Notes on designing a small protein binder to a bacterial response regulatory domain

The problem at this site is one of mixed chemistry. The target, a bacterial protein containing a response regulatory domain, offers a helix with both greasy and acidic side chains, next to a strand edge whose backbone groups need hydrogen-bond partners. A binder has to cover the grease without stranding the polar groups. The structures and the binding outcomes below are all computer predictions; nothing was measured.

Target sequence: MTASDTNRVRQSVVLLIAESPAASRELGEAIEALGCMCHAVHDLAQAENILTHYAPDCVVMNYATPDGHGAELIGLLRRRMMHKRTPIVLITGEITEVELERAIMHGIYAYLAKPFRVEELQRLVGAAIADYHTARLRKP

Starting binder, 69 residues: MILFIDVYTRNGILRERFRIEEDDDNPKPFRISRRSSGRRSREISYRYMLKEAIELLRRKSYYLRIRRR

Folding the sequences together gives this model.
Amino acid sequence: MTASDTNRVRQSVVLLIAESPAASRELGEAIEALGCMCHAVHDLAQAENILTHYAPDCVVMNYATPDGHGAELIGLLRRRMMHKRTPIVLITGEITEVELERAIMHGIYAYLAKPFRVEELQRLVGAAIADYHTARLRKP
Amino acid sequence: MILFIDVYTRNGILRERFRIEEDDDNPKPFRISRRSSGRRSREISYRYMLKEAIELLRRKSYYLRIRRR
């Protein structure tokens, strides 16, 4: 492998959207253990700024409220990534019928309920990134 | 478009699979079928599918994985 090939094989990028720094620390560590670069943000404005600079390979959304605001955020992220089908992994403690319906309609990759084991998150994120890269390579 | 909504136990055992067929050329774009622990699939409503998935997620700490074709 040449130096230019090494430069083309980029570290996968994960955008982590979490309600607080405490919520993001455990998840960020799990994601980084996969060998990914993790950008943790705590609101939509921060997420939009990251999306201006990076094209993530996976978005992990961690929020606790089942009031439907999470589904609105998913929709907004999809509009910002409209020409890319970046997988979104949704993490909550609970999910309502309305929230699940909206998440499905906006095209989430997976939903993982709290509490969860680190390995469960890592498996889903790894699968999401692999599926995403495979789909892009198969399209001429 | 076909979606599969797979509900797994935490150990990765598939418990339920919902198949959603979307036809953008049809005013009724969703056709939803469920595969239970048995071998047959049954057509169900979207609302029923959501209720079943939520029950599994709440009661047994399952997770969902959504696959598109």

On the target helix, L100, I104 and M105 are the greasy part, and E97 and E101 carry negative charge. The neighbouring strand runs through A110, Y111, L112 and A113, flanked by loop residues such as G107, I108, Y109 and P115. The starting binder lays its helix 1 against the target helix and pairs its strand 3 with the target strand. Each variant below was built on the incumbent, meaning the best design so far, and replaced it only if predicted to bind better.

1. The first variant carried the mutation K51A. K51 sits on the binder's helix 1, where it made only slight contact with the target's E97. The way I see it, K51A is a loss for binding, and a large one by prediction, so the starting design remained the incumbent. The variant had no reliably predicted placement on the target, so its contacts cannot be read. One possible reason is that alanine removes a positive charge near an acidic residue, though so slight a contact hardly accounts for so large a drop.

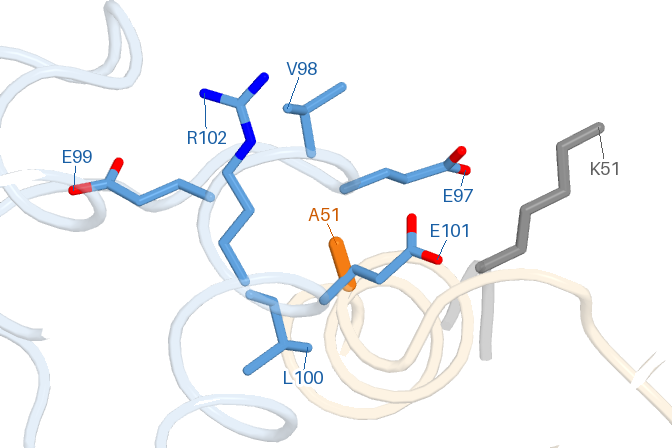
Close-up of K51A laid onto the earlier design's pose, with the old side chain gray, the new one orange and target residues including E97, L100 and E101 blue. Each close-up shows one of several predicted models, with close polar atoms joined by dashes; the discussion ignores those that don't recur across predictions.

2. Next came K51R, R58Y and R67P together. In the incumbent, K51 lightly touched the target's E97, R58 on the same helix had no lasting target contact, and R67 on strand 3 grazed the target's D131. Change: K51R, R58Y, R67P. Predicted effect on the binder's hold on the target: much looser. The incumbent stayed. Again the predicted placement was too uncertain to interpret. Proline cannot donate a backbone hydrogen bond and often disturbs strands, so R67P is a suspect, but the three mutations were not separated.

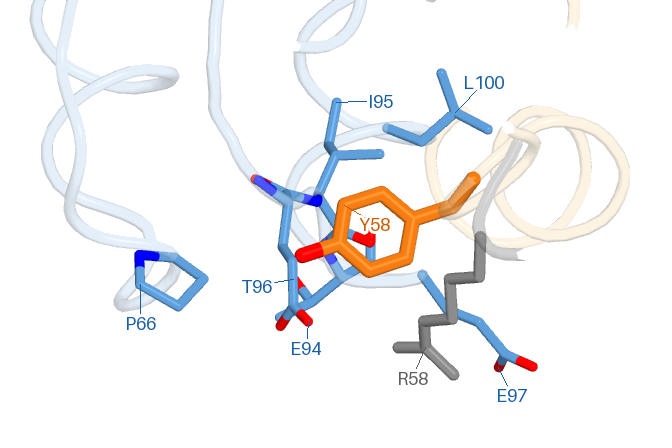
Close-up of R58Y laid onto the earlier design's pose, with target residues including I95, E97 and L100.

3. This variant carried Y62R alone. Y62 lies at the start of the binder's strand 3 and had no steady contact with the target. Y62R seems to diminish predicted affinity, and by a wide margin, so the incumbent was kept. No dependable pose came with it, and the old contacts offer no explanation for the loss.

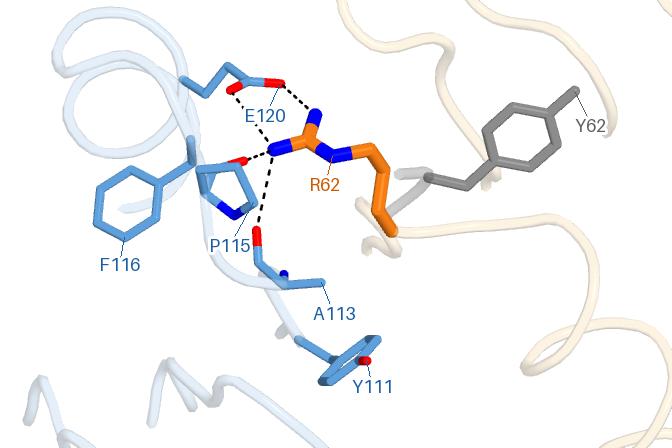
Close-up of Y62R, with target residues including Y111, A113, P115 and E120.

4. Here the mutation was R10K, in a binder loop. R10 made side-chain hydrogen bonds to the backbone of the target's A113 and P115, and both packed against E120 and formed a salt bridge with it. The way I see it, R10K is a non-event for binding, as far as the prediction goes, and the incumbent kept R10. K10 held the same backbone hydrogen bonds and still packed on E120, though the salt bridge was no longer seen. Elsewhere, the binder's K60 gained packing on P115 while R68 lost its hydrogen bond to the backbone of I104. Lysine keeps the positive charge, which probably explains why so little changed.

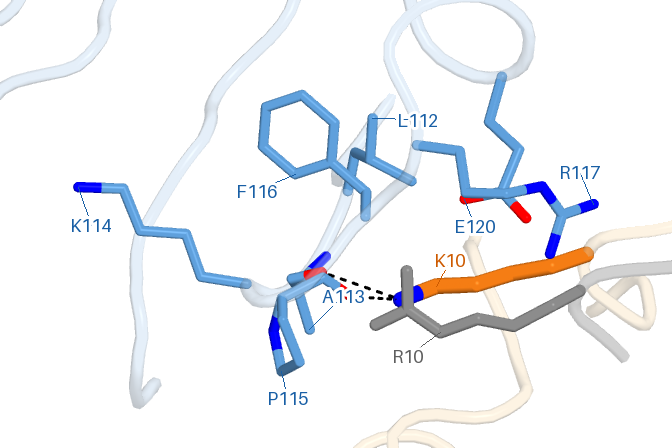
Close-up of R10K, with target residues including A113, P115, R117 and E120.

5. Three mutations came together: I5K, M49Q and L50E. I5, on strand 1, packed on the target's I104; M49 had no steady target contact; L50, on helix 1, packed on E97, L100 and E101. Change: I5K, M49Q, L50E. Predicted effect on the binder's hold on the target: much looser. The incumbent stayed, and the variant's pose was too doubtful to yield contacts. L50E would bring a negative charge towards two target acids, a likely source of repulsion, but the trio cannot be pulled apart.

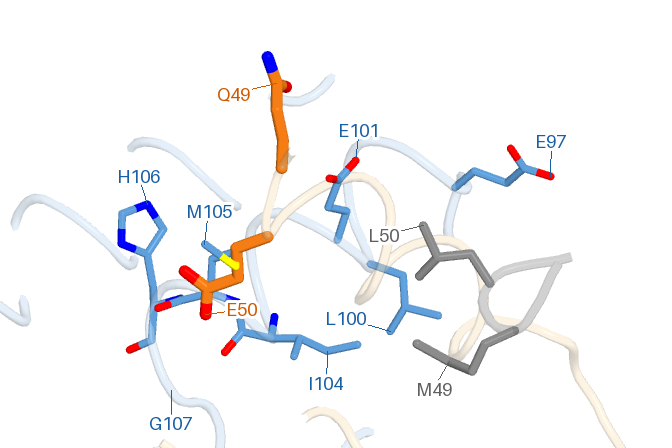
Close-up of L50E and M49Q laid onto the earlier design's pose, with target residues including E97, L100, E101 and I104.

6. The single mutation was I66K. I66, on strand 3, packed on the target's I104 and I108, while its backbone paired with that of Y109. I66K seems to diminish affinity, and the predicted drop is large; the incumbent was unchanged. The new placement could not be trusted. The likely reason is that a charged lysine is poorly suited to a spot between two isoleucines.

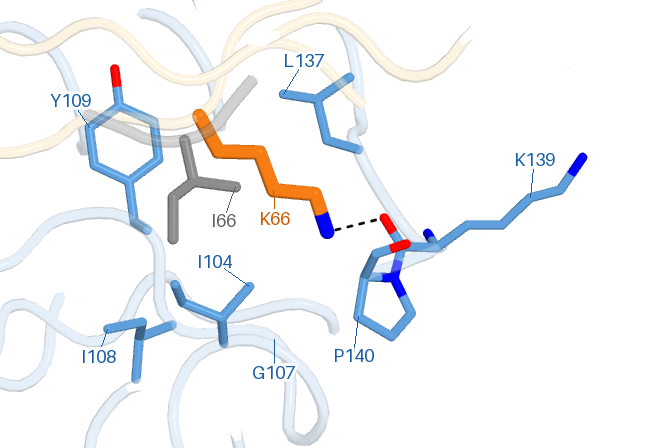
Close-up of I66K, with target residues including I104, G107, I108 and Y109.

7. This variant paired L50I with Y62S. L50 packed on the target's E97, L100 and E101, and Y62 had no steady contact. The way I see it, L50I with Y62S is a gain for binding, again as a prediction, and the variant became the incumbent. I50 kept all three of L50's contacts, and S62 formed a backbone-to-backbone hydrogen bond with A113. R10 meanwhile lost its hydrogen bonds to A113 and P115 and its packing on E120. The added strand pairing at S62 may have outweighed that, though the two mutations were not tested apart.

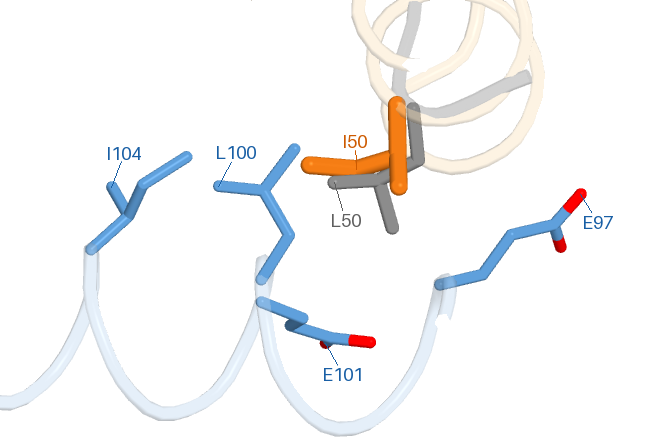
Close-up of L50I, with target residues E97, L100, E101 and I104.

8. On that new incumbent came R10S, Y46W and R65M. R10 now only brushed the target's E120. Y46, on helix 1, packed on E101. R65, on strand 3, packed on Y109, hydrogen-bonded to it and formed a salt bridge with D131. Change: R10S, Y46W, R65M. Predicted effect on the binder's hold on the target: tighter. This variant took over as incumbent. W46 packed on E101 and M105 and hydrogen-bonded to E101; M65 packed on Y109 and L124; the backbone of S10 hydrogen-bonded to R117. Tryptophan's larger aromatic surface may have helped, but the credit cannot be divided among the three.

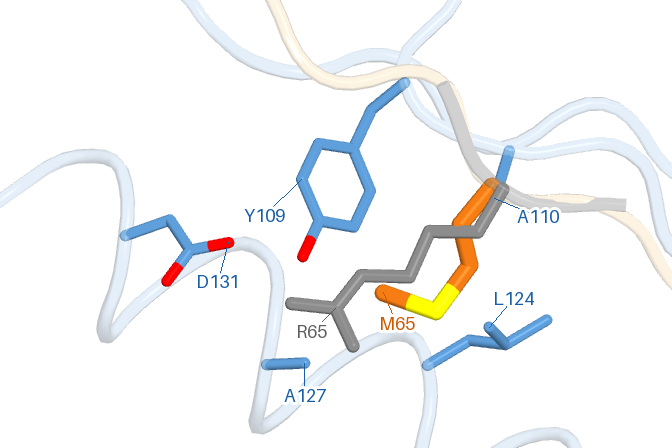
Close-up of R65M, with target residues including Y109, L124 and D131.

9. Then I5F was combined with M65V. I5 packed on the target's I104, and M65 on Y109 and L124. I5F with M65V seems to diminish predicted affinity severely, so the incumbent held. F5 still packed on I104, but V65 reached only Y109. The binder's W46 also lost M105, and L64 lost L100. Valine's shorter side chain plausibly explains the missing L124 contact, but not which mutation did the greater harm.

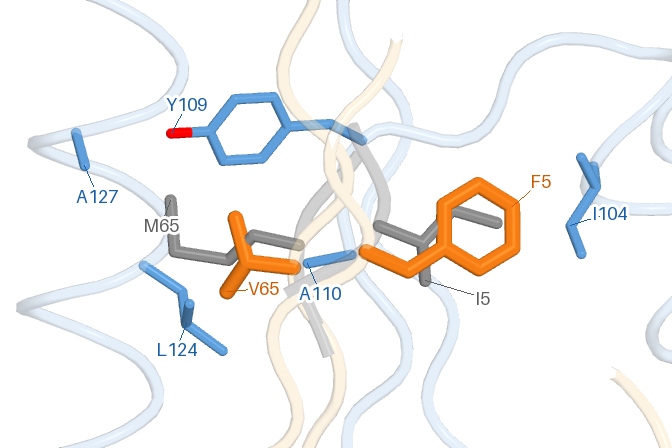
Close-up of M65V and I5F, with target residues including I104, Y109 and L124.

10. The next pair was K51R and L64V. K51 packed on the target's E97; L64, on strand 3, packed on L100 and Y111 and paired its backbone with that of Y111. The way I see it, K51R with L64V is a loss for binding, a plain one by prediction, and the incumbent stayed. R51 gained a salt bridge with E97, and V64 kept its backbone pairing but lost its packing on both residues. Contacts from I54, L57 and R58 to the I95–T96 stretch did not make up the difference. Valine is smaller than leucine, which could account for the lost packing.

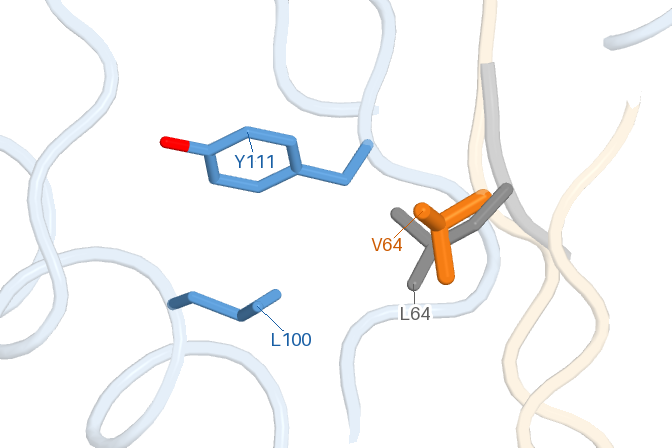
Close-up of L64V, with target residues L100 and Y111.

11. M65Y was tried alone. M65 packed on the target's Y109 and L124. Change: M65Y. Predicted effect on the binder's hold on the target: looser. The incumbent kept its methionine. Y65 held both packing contacts and added a hydrogen bond to Y109, so the contacts do not explain the loss.

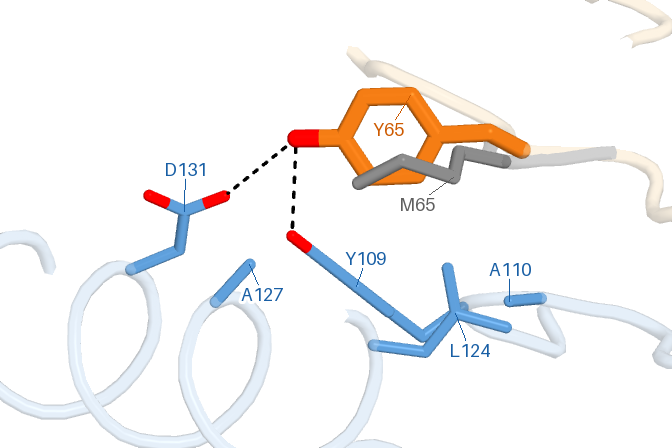
Close-up of M65Y, with target residues including Y109, L124 and D131.

12. G12L changed a loop residue. G12 barely met the target's R123. G12L seems to enhance affinity, by prediction, and the variant became the incumbent. L12 itself made no steady target contact. R68 gained a hydrogen bond to the backbone of I108, while I5 lost I104 and L64 lost Y111. The contacts offer no clear cause; glycine is unusually flexible, so a steadier loop is one possibility.

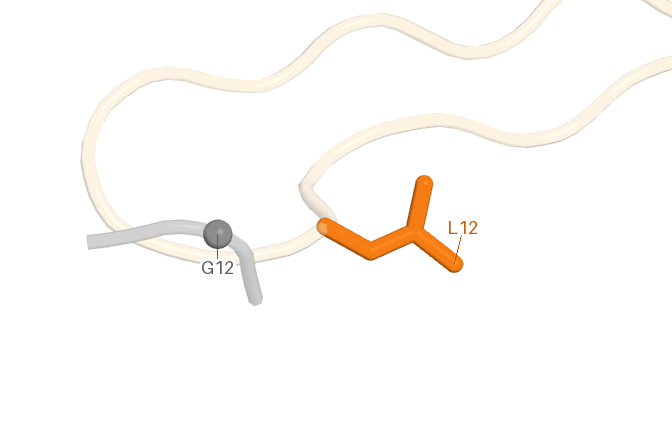
Close-up of G12L, with the old binder laid onto the new pose and no target residue close enough to be drawn.

13. Three mutations followed: R40E, L64M and R68Y. R40, in a loop, had no steady target contact. L64 packed on L100 and paired with the backbone of Y111. R68, on strand 3, packed on G107 and used its side chain to hydrogen-bond to the backbone of I104 and I108. The way I see it, this trio is a loss for binding, a plain one in the prediction, and the incumbent stayed. M64 packed on L100, I104 and Y111 and kept its pairing, but Y68 lost the hydrogen bond to I104, and W46 lost its packing there. I5, L12 and K60 gained contacts. More contacts did not mean a better prediction, and the cause cannot be assigned to one mutation.

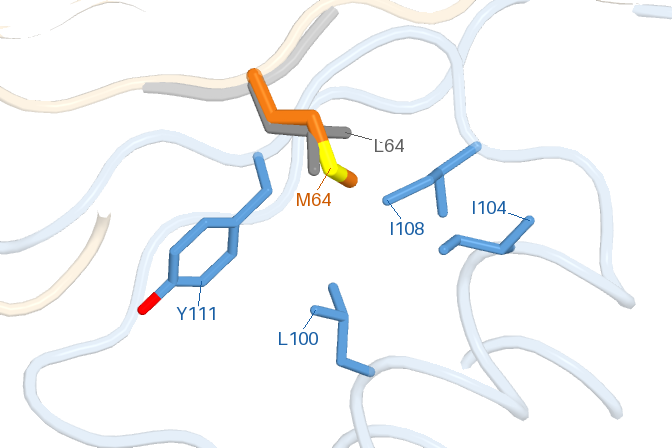
Close-up of L64M, with target residues L100, I104, I108 and Y111.

14. This variant joined I20V to L64M. I20, on strand 2, packed on the target's M105; L64 packed on L100 and paired with Y111. Change: I20V, L64M. Predicted effect on the binder's hold on the target: much looser. The incumbent remained. With no trustworthy placement to examine, the contacts give no reason.

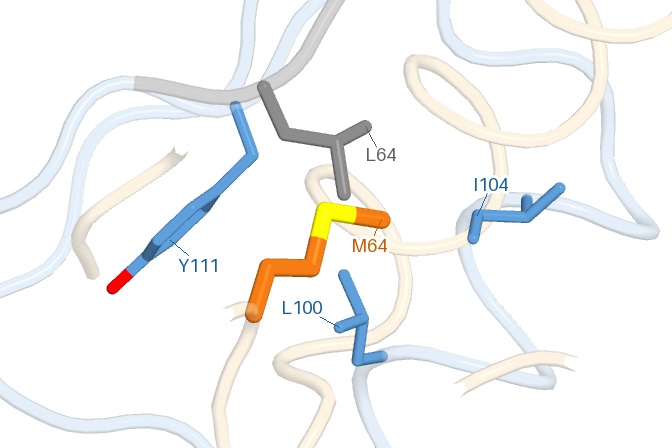
Close-up of L64M laid onto the earlier design's pose, with target residues L100, I104 and Y111.

15. T9D, L64M and I66V came as a set. T9, in a loop, had no steady target contact; L64 packed on L100 and paired with Y111; I66 packed on I104 and I108 and paired with Y109. The set seems to diminish affinity, with a large predicted drop, and the incumbent was retained. M64 again reached L100, I104 and Y111, but V66 kept only I108 and its backbone pairing. I5 regained I104, S61 hydrogen-bonded to the backbone of P115, and the binder's R68 came close to the target's like-charged R85. Valine's smaller size may explain the contact lost at position 66, but the overall drop belongs to the set.

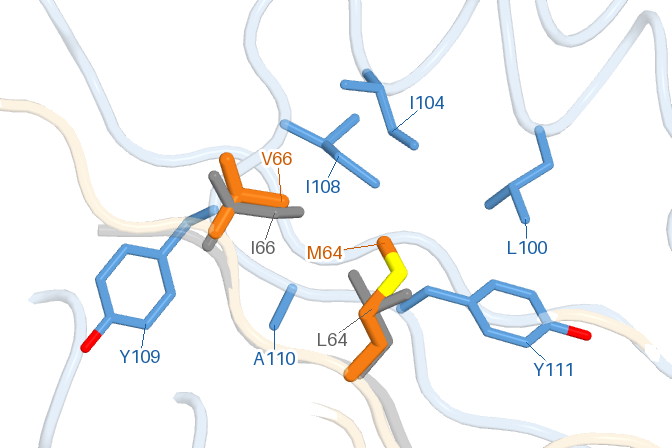
Close-up of L64M and I66V, with target residues including L100, I104, I108 and Y111.

16. R68Y was then tested by itself. R68 packed on the target's G107, and its side chain hydrogen-bonded to the backbone of I104 and I108. The way I see it, R68Y is a loss for binding, and a large one by prediction, so the incumbent stood. Y68 only skimmed R85 and G107, and both hydrogen bonds were gone, although I5 regained I104. Tyrosine has fewer hydrogen-bonding groups than arginine and no positive charge, which probably accounts for much of this.

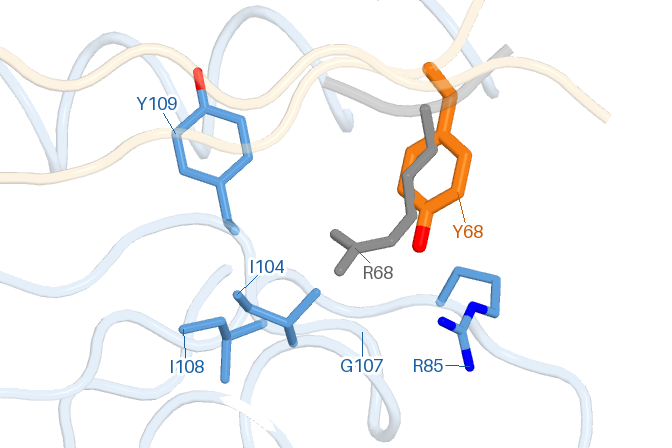
Close-up of R68Y, with target residues including R85, I104, G107 and I108.

The best design overall was therefore the G12L variant, which also carries R10S, Y46W, L50I, Y62S and R65M. It is predicted to bind far better than the starting design.

Final binder sequence: MILFIDVYTSNLILRERFRIEEDDDNPKPFRISRRSSGRRSREISWRYMIKEAIELLRRKSSYLMIRRR

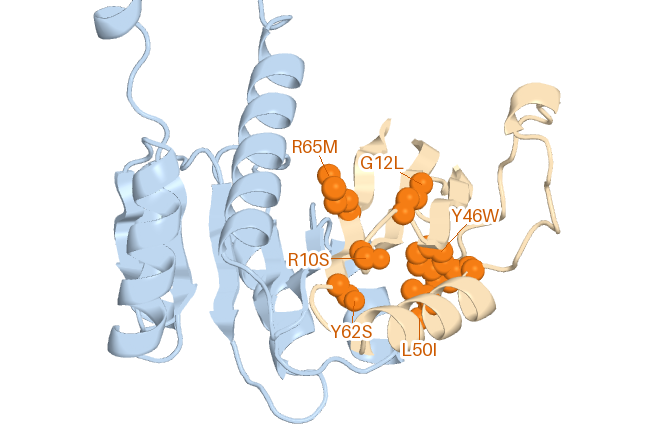
The whole final complex, with the target pale blue, the binder pale orange and the side chains that differ from the start shown as orange spheres.

What does this target want from a binder? The predictions favor a greasy helix face against L100 and its neighbours. Isoleucine serves at position 50, with I54 and L57 beside it, though those two were never varied. Tryptophan at 46 suits the mixed patch of E101, I104 and M105, though it arrived with other mutations. A positive charge at 51 looks worth keeping near E97, since alanine there cost a great deal; arginine appeared only in losing combinations.

On strand 3, backbone pairing with Y109, Y111 and A113 needs the right side chains around it. The predictions favor isoleucine at 66, where lysine alone was very costly, and arginine at 68, where tyrosine alone was too. Methionine is favored at 65 over tyrosine. Leucine remains the safest choice at 64, though valine and methionine were tried only in company. Serine is acceptable at 62, while arginine is best avoided. Position 10 is more forgiving, and leucine at 12 helped without touching the target.

Above all, avoid putting charge into the greasy patch around I104 and I108, and do not judge a mutation by its number of contacts alone: several variants gained contacts and were still predicted to bind less well.